# Mutational analysis of a minibinder against a BON domain-containing protein

The target was a BON domain-containing protein from Thalassoglobus.

Target sequence: MEFTNQVTAQKETAAMIAFGRLFDLERKINAKTSGRIKELQVESTGDSIIISGSTTTYYSKQLATQLTLDEFGELILENEIDVS

Starting binder sequence: SEEEYAKIIGELIMIIIKIVIKLVESGSANSREELVREVRERIKDSELAKMIDEEDVLFIITQAVRRVLKALKKLSQ

Computed backbone of the complex, before any changes:
């Protein structure tokens, strides 16, 4: 809490919104896929979005892809979800 | 609104990450499951946590714990 309290409110708000979008996307994907993607994680590298995890159906992977592109359509998607 | 919901999640995540780091540094929790439980207890009465669904709070805590532990493990290498 100490270090985040020293960031200006404007910068902190922008960072929280950006970070919240990543976690909210993870939440949406998890909800829409009914928890079928194990170890789901969404990461950003600035120009790319990386989604990862494991699932048993291509439908779950396809749905995760669609939701990610809907949220971050301007970024390059690196889809690392494994279907086994 | 979806934008406002994401903002609330972002604010809560920053608080959660600080709590997780302090718990790990203090050695207060010995497993991922204990970390999640301890964080949940510490934020259960917060106004931010009350503004989103309990299932979403649990998911966010779980993901934050995973990210912090992964980052700390990477730093130890």
């Amino acid at each position: 809490m100490e270090f985040t309290n020293q960031v200006t409110a404007q910068k902190e708000t922008a960072a929280m919104i950006a970070f919240g979008r990543l976690f909210d996307l993870e939440r949406k994907i998890n909800a829409k896929t009914s928890g079928r993607i194990k170890e789901l994680q969404v990461e950003s590298t600035g120009d790319s979005i990386i989604i990862s995890g494991s699932t048993t159906t291509y439908y779950s992977k396809q749905l995760a892809t669609q939701l990610t592109l809907d949220e971050f359509g301007e970024l390059i998607l690196e889809n690392e979800i494994d279907v086994s | 609104s979806e934008e406002e919901y994401a903002k609330i999640i972002g604010e809560l995540i920053m608080i959660i990450i600080k709590i997780v780091i302090k718990l790990v540094e203090s050695g207060s929790a010995n497993s991922r499951e204990e970390l999640v439980r301890e964080v949940r207890e510490r934020i259960k009465d917060s106004e931010l946590a009350k503004m989103i669904d309990e299932e979403d709070v649990l998911f966010i805590i779980t993901q934050a714990v995973r990210r912090v532990l992964k980052a700390l493990k990477k730093l130890s290498q």

All structures and binding outcomes were computed predictions, not measurements.

## 1. K22P

Binder Lys22, in helix 1, made no stable contact with the target. When K22P was introduced, predicted affinity rose sharply. Pro22 also stayed out of the interface, but binder Ala6 now met target Arg21, and binder Ile9 met target Gly20. The proline may have acted indirectly, by changing how helix 1 was seated. This mutant became the template, the design on which further mutations were made.

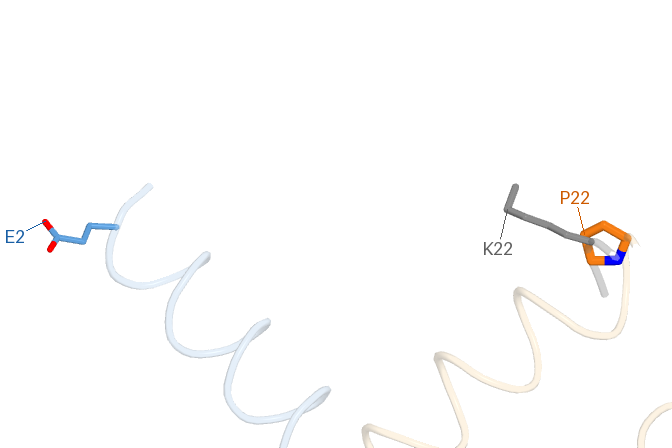
K22P with target Glu2, showing the old side chain in gray, the new one in orange and the target residue in blue. These views use one predicted model apiece and draw its polar contacts as dashes; the text follows the consensus of the predictions, so the two can differ.

## 2. Y5L/R67N

Binder Tyr5, in helix 1, grazed target Asp24 and Arg27. Binder Arg67, in helix 4, lay against target Phe23 and Gln41, formed a salt bridge with Glu26 and hydrogen-bonded to the Val42 backbone. If Y5L/R67N were made, binding was predicted to be severely compromised. No reliable complex emerged, and the template was kept. Asparagine lacks the reach and charge that the Arg67 contacts probably required, although the two mutations were not separated.

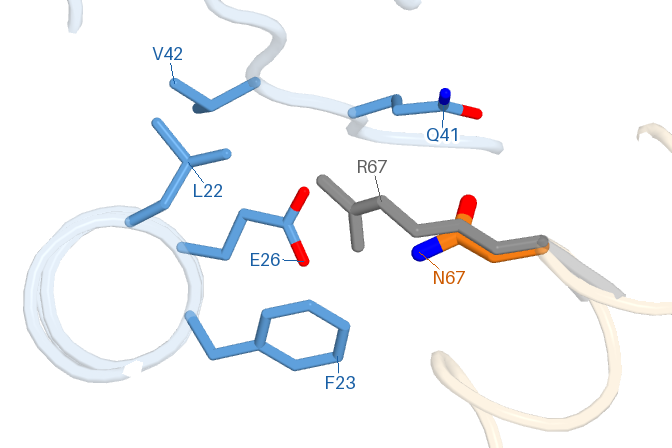
R67N superposed on the template's pose, with target Leu22, Phe23, Glu26, Gln41 and Val42.

## 3. D56E

Binder Asp56, in helix 4, rested against target Arg27 in a salt bridge. The D56E mutant was expected to bind far less avidly than the template and was discarded. It could not be placed on the target with confidence. Because the charge was conserved, the extra methylene may have been difficult to accommodate.

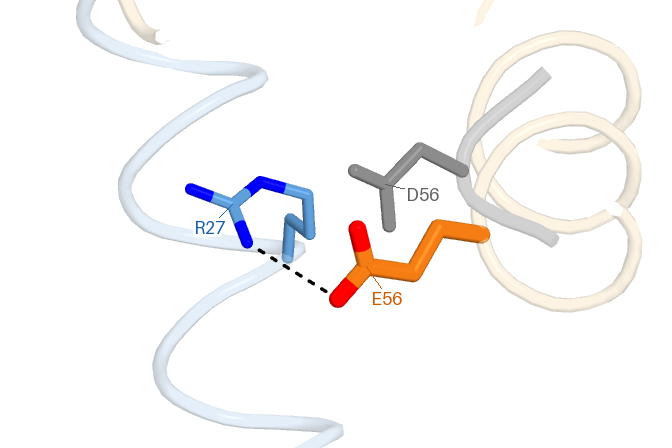
D56E with target Arg27.

## 4. I60Y

Binder Ile60, in helix 4, only brushed target Phe23. With I60Y in place, the binder far outperformed the template in predicted binding. Tyr60 packed against target Phe23 and Arg27 and hydrogen-bonded to Asp24 and Arg27, suggesting that its ring filled unused space while its hydroxyl reached polar neighbors.

Helix 1 contacts also shifted. Binder Glu3 and Ala6 gained target Ile17, and binder Lys7 gained target Thr13, while binder Ala6 left target Arg21 and binder Glu2 lost a salt bridge to target Lys28. The mutant became the template.

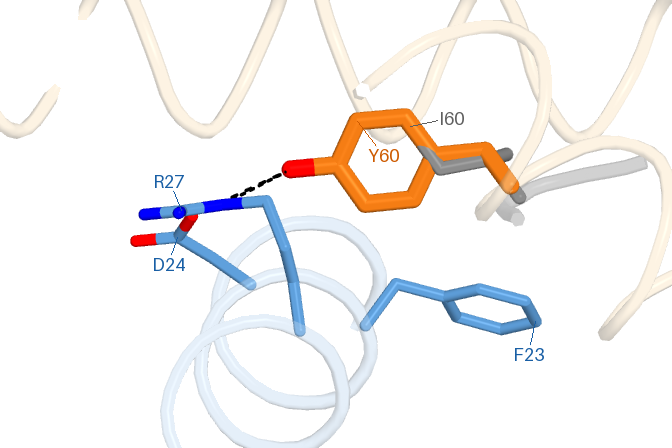
I60Y with target Phe23, Asp24 and Arg27.

## 5. R32L

Binder Arg32, in helix 2, formed a salt bridge with target Glu39. When R32L was introduced, computed affinity roughly held. Leu32 made no lasting target contact, so the bridge appeared dispensable. The template was unchanged.

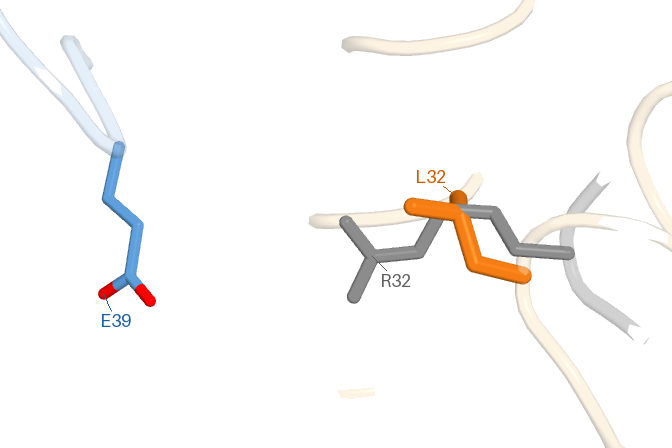
R32L with target Glu39.

## 6. A6L/I13A

In helix 1, binder Ala6 touched target Ile17, and binder Ile13 lay against target Phe19 and Phe23. If A6L/I13A were made, binding was predicted to improve. Leu6 spanned target Ile17, Arg21 and Asp24, while Ala13 retained both phenylalanines.

In helix 4, binder Gln63 and Ala64 gained packing against target Glu26 and Phe23, respectively. Binder Lys70 gained a salt bridge to target Glu43, and binder Asp56 lost its bridge to target Arg27. The smaller residue at position 13 may have let helix 4 settle closer, but this mutant alone could not apportion the gain. Both mutations entered the template.

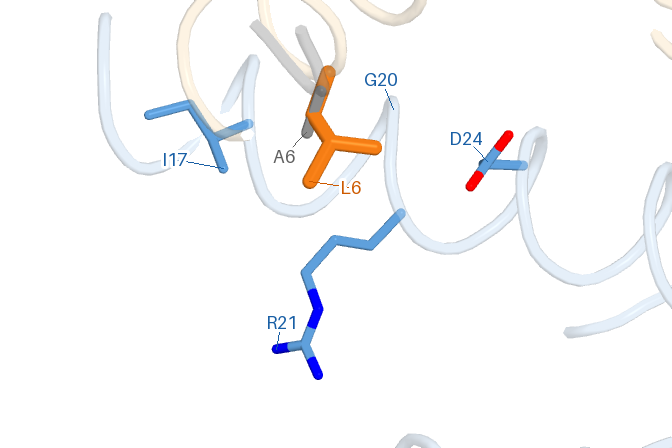
A6L with target Ile17, Gly20, Arg21 and Asp24.

## 7. K7S/A13D

In helix 1, binder Lys7 contacted target Thr13 and Ile17, and binder Ala13 contacted target Phe19 and Phe23. The K7S/A13D mutant was expected to bind much less avidly than the template. It yielded no dependable binding mode and was dropped. Burying a carboxylate against two aromatic rings was a plausible cause, although the loss of Lys7 packing could have contributed.

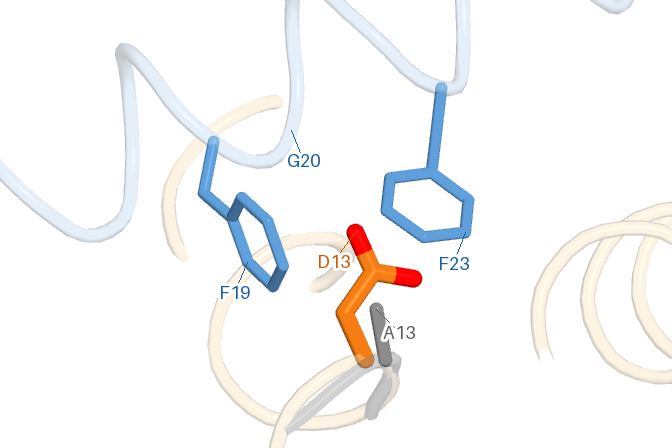
A13D superposed on the template's pose, with target Phe19, Gly20 and Phe23.

## 8. L6A

Binder Leu6 touched target Ile17, Arg21 and Asp24. With the reversion L6A in place, the binder approximately matched the template in modelled binding. Ala6 kept only the Ile17 contact. The wider reach of leucine therefore seemed to add little, pointing to I13A as the main source of the gain in mutant 6. The template retained Leu6.

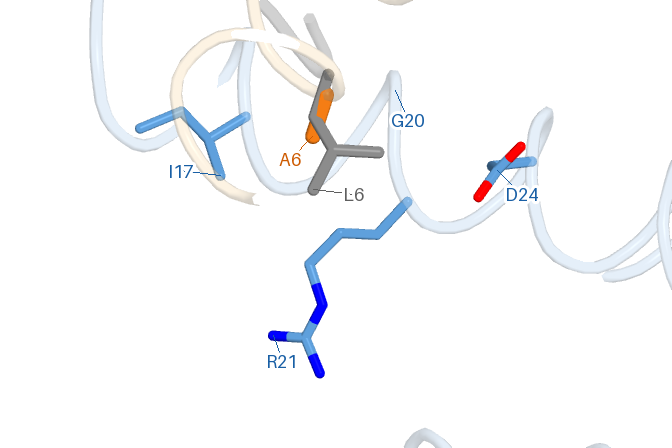
L6A with target Ile17, Gly20, Arg21 and Asp24.

## 9. L6R

L6R placed a positive charge where binder Leu6 met target Ile17, Arg21 and Asp24. Predicted affinity stayed about level. Arg6 packed against target Arg21 and formed salt bridges with Asp24 and Glu71, and binder Glu2 regained its bridge to target Lys28. However, Arg6 also lay near the positive charges of target Arg21 and Lys28, so repulsion may have offset the attraction. The mutation was not adopted.

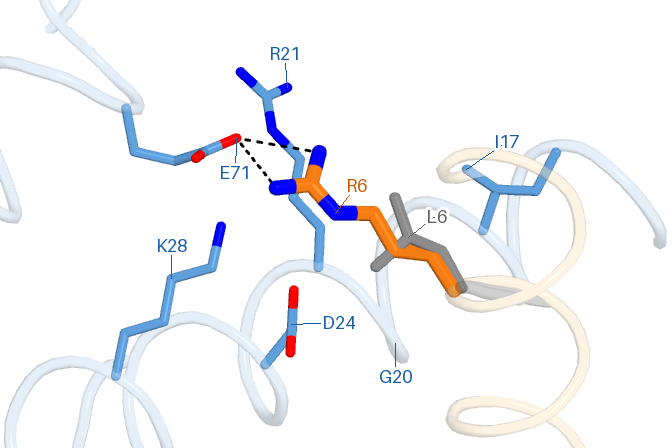
L6R with target Ile17, Gly20, Arg21, Asp24, Lys28 and Glu71.

## 10. E11A/R40Y

Binder Glu11, in helix 1, leaned on target Met16, whereas binder Arg40, in helix 2, had no consistent target partner. If E11A/R40Y were made, binding was predicted to be essentially untouched. Ala11 still reached Met16, and Tyr40 remained outside the interface, suggesting that the Met16 contact needed no carboxylate. The template was kept.

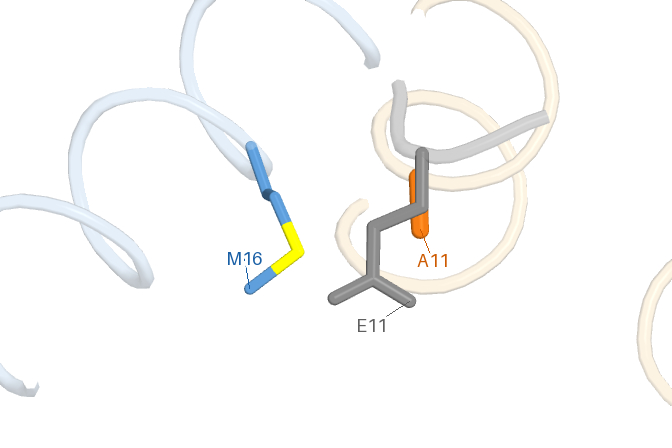
E11A with target Met16.

## 11. M14V

Binder Met14, in helix 1, packed against target Met16 and Phe19. The M14V mutant was expected to bind about as avidly as the template. Val14 preserved both contacts, so a shorter hydrophobic side chain apparently sufficed. The template retained Met14.

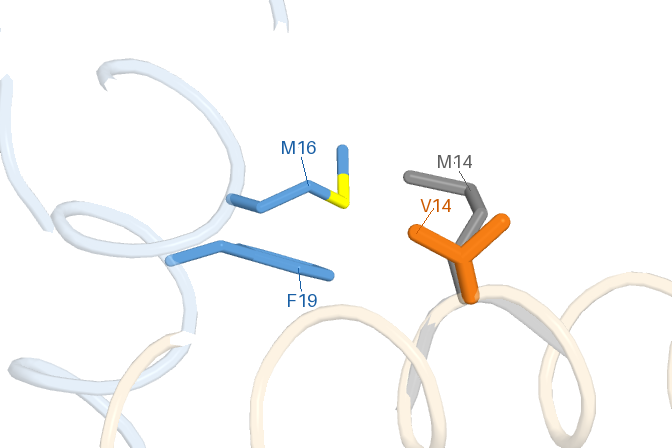
M14V with target Met16 and Phe19.

## 12. M14Y

M14Y put an aromatic ring where binder Met14 touched target Met16 and Phe19. With it in place, the binder roughly equalled the template in computed binding. Tyr14 contacted Met16 but not Phe19. Together with M14V, this suggested a position tolerant of varied size and shape. The mutation was not carried forward.

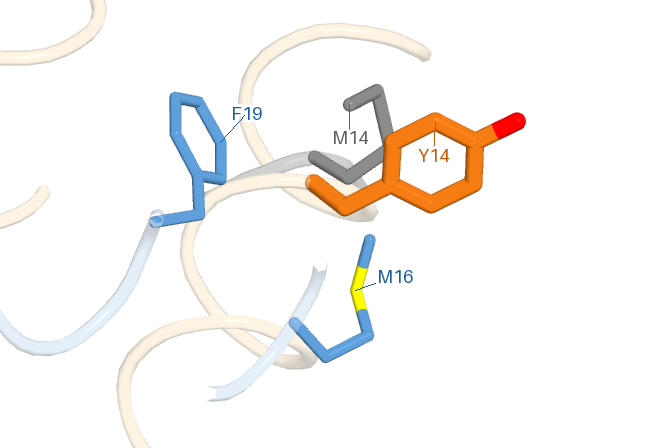
M14Y with target Met16 and Phe19.

## 13. E11L/R66N

Binder Glu11 contacted target Met16, and binder Arg66, in helix 4, lay against target Glu39 in a salt bridge. When E11L/R66N was introduced, predicted affinity fell steeply. No trustworthy complex was obtained, and the template stood. Losing a long, positive side chain near Glu39 or adding branched bulk near Met16 could have been responsible, but neither mutation was tested alone.

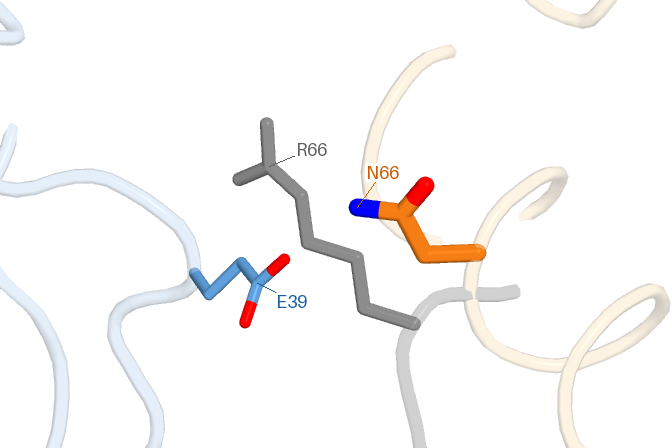
R66N with target Glu39.

## 14. A13G

Binder Ala13 sat against target Phe19 and Phe23. If A13G were made, binding was expected to be largely unaffected. Gly13 made only marginal contact with the two rings, consistent with this position needing to leave room more than to supply packing. Ala13 stayed in the template.

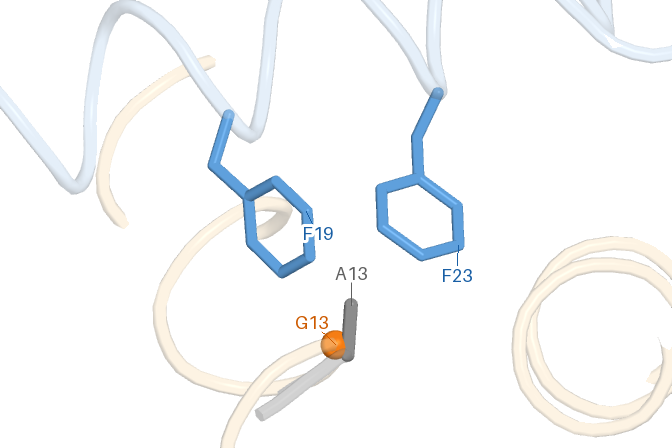
A13G with target Phe19 and Phe23.

## 15. R32F

Binder Arg32 was still paired with target Glu39. The R32F mutant was predicted to bind roughly as avidly as the template. Phe32 found no stable target partner, and the salt bridge from binder Arg66 to target Glu39 also disappeared. Neither bridge to this glutamate thus appeared essential. The template was unchanged.

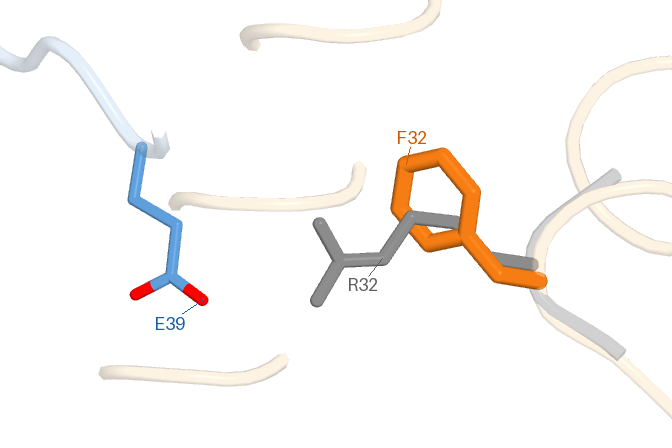
R32F with target Glu39.

## 16. L6E/E11P

Binder Leu6 covered target Ile17, Arg21 and Asp24, and binder Glu11 touched target Met16. With L6E/E11P in place, the binder greatly underperformed the template in predicted binding. Its position on the target was uncertain, and it was set aside. Pro11 may have disrupted the contacting stretch of helix 1, and Glu6 may have been repelled by target Asp24, but these effects could not be distinguished.

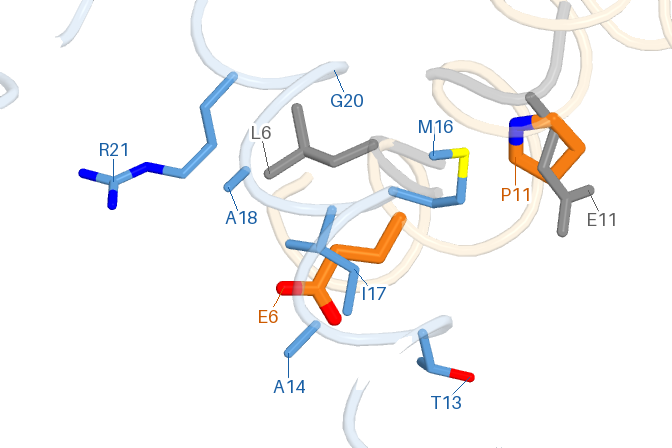
L6E/E11P superposed on the template's pose, with target Thr13, Ala14, Met16, Ile17, Ala18, Gly20 and Arg21.

## 17. R66K

Binder Arg66 engaged target Glu39 through packing and a salt bridge. When R66K was introduced, modelled affinity changed little. Lys66 only skimmed Glu39, again suggesting that the bridge was dispensable, although length or positive charge might still have mattered. The template retained Arg66.

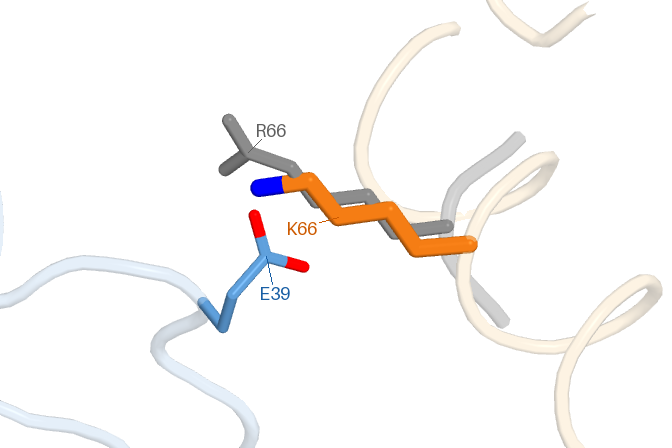
R66K with target Glu39.

## Final design and interface preferences

The best design was mutant 6, which carried A6L/I13A/K22P/I60Y relative to the starting binder. Its interface was modelled with confidence, and its predicted binding was far better than at the start.

Final binder sequence: SEEEYLKIIGELAMIIIKIVIPLVESGSANSREELVREVRERIKDSELAKMIDEEDVLFYITQAVRRVLKALKKLSQ

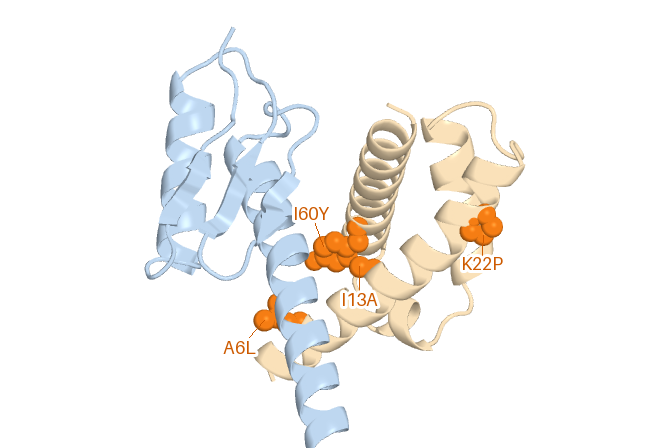
The final complex, with the target in pale blue, the binder in pale orange and the side chains changed by A6L/I13A/K22P/I60Y as orange spheres.

The predictions favored a binder whose helices 1 and 4 covered the hydrophobic patch of target Met16, Ile17, Phe19 and Phe23 and engaged neighboring Glu26 and Arg27. On binder helix 4, they favored tyrosine at position 60, combining aromatic packing with hydrogen bonding, and the short aspartate at position 56. Binder Arg67 offered a long, positive side chain to target Glu26 and the Val42 backbone and appeared worth preserving. Binder Ile9, Ile17, Phe59 and Gln63 also lined the interface but were never varied.

On binder helix 1, the predictions favored a small, uncharged residue at position 13, facing the two phenylalanines, and proline at position 22, outside the contact surface. Binder position 6 accepted leucine, alanine or arginine, position 14 methionine, valine or tyrosine, and position 66 arginine or lysine. Salt bridges added at position 6 or lost at position 32 made little difference.

The predictions disfavored lengthening binder Asp56 to glutamate. Less certainly, because each arose in a double mutant, they argued against aspartate at position 13, asparagine at 66 or 67, glutamate at 6, and proline or leucine at 11.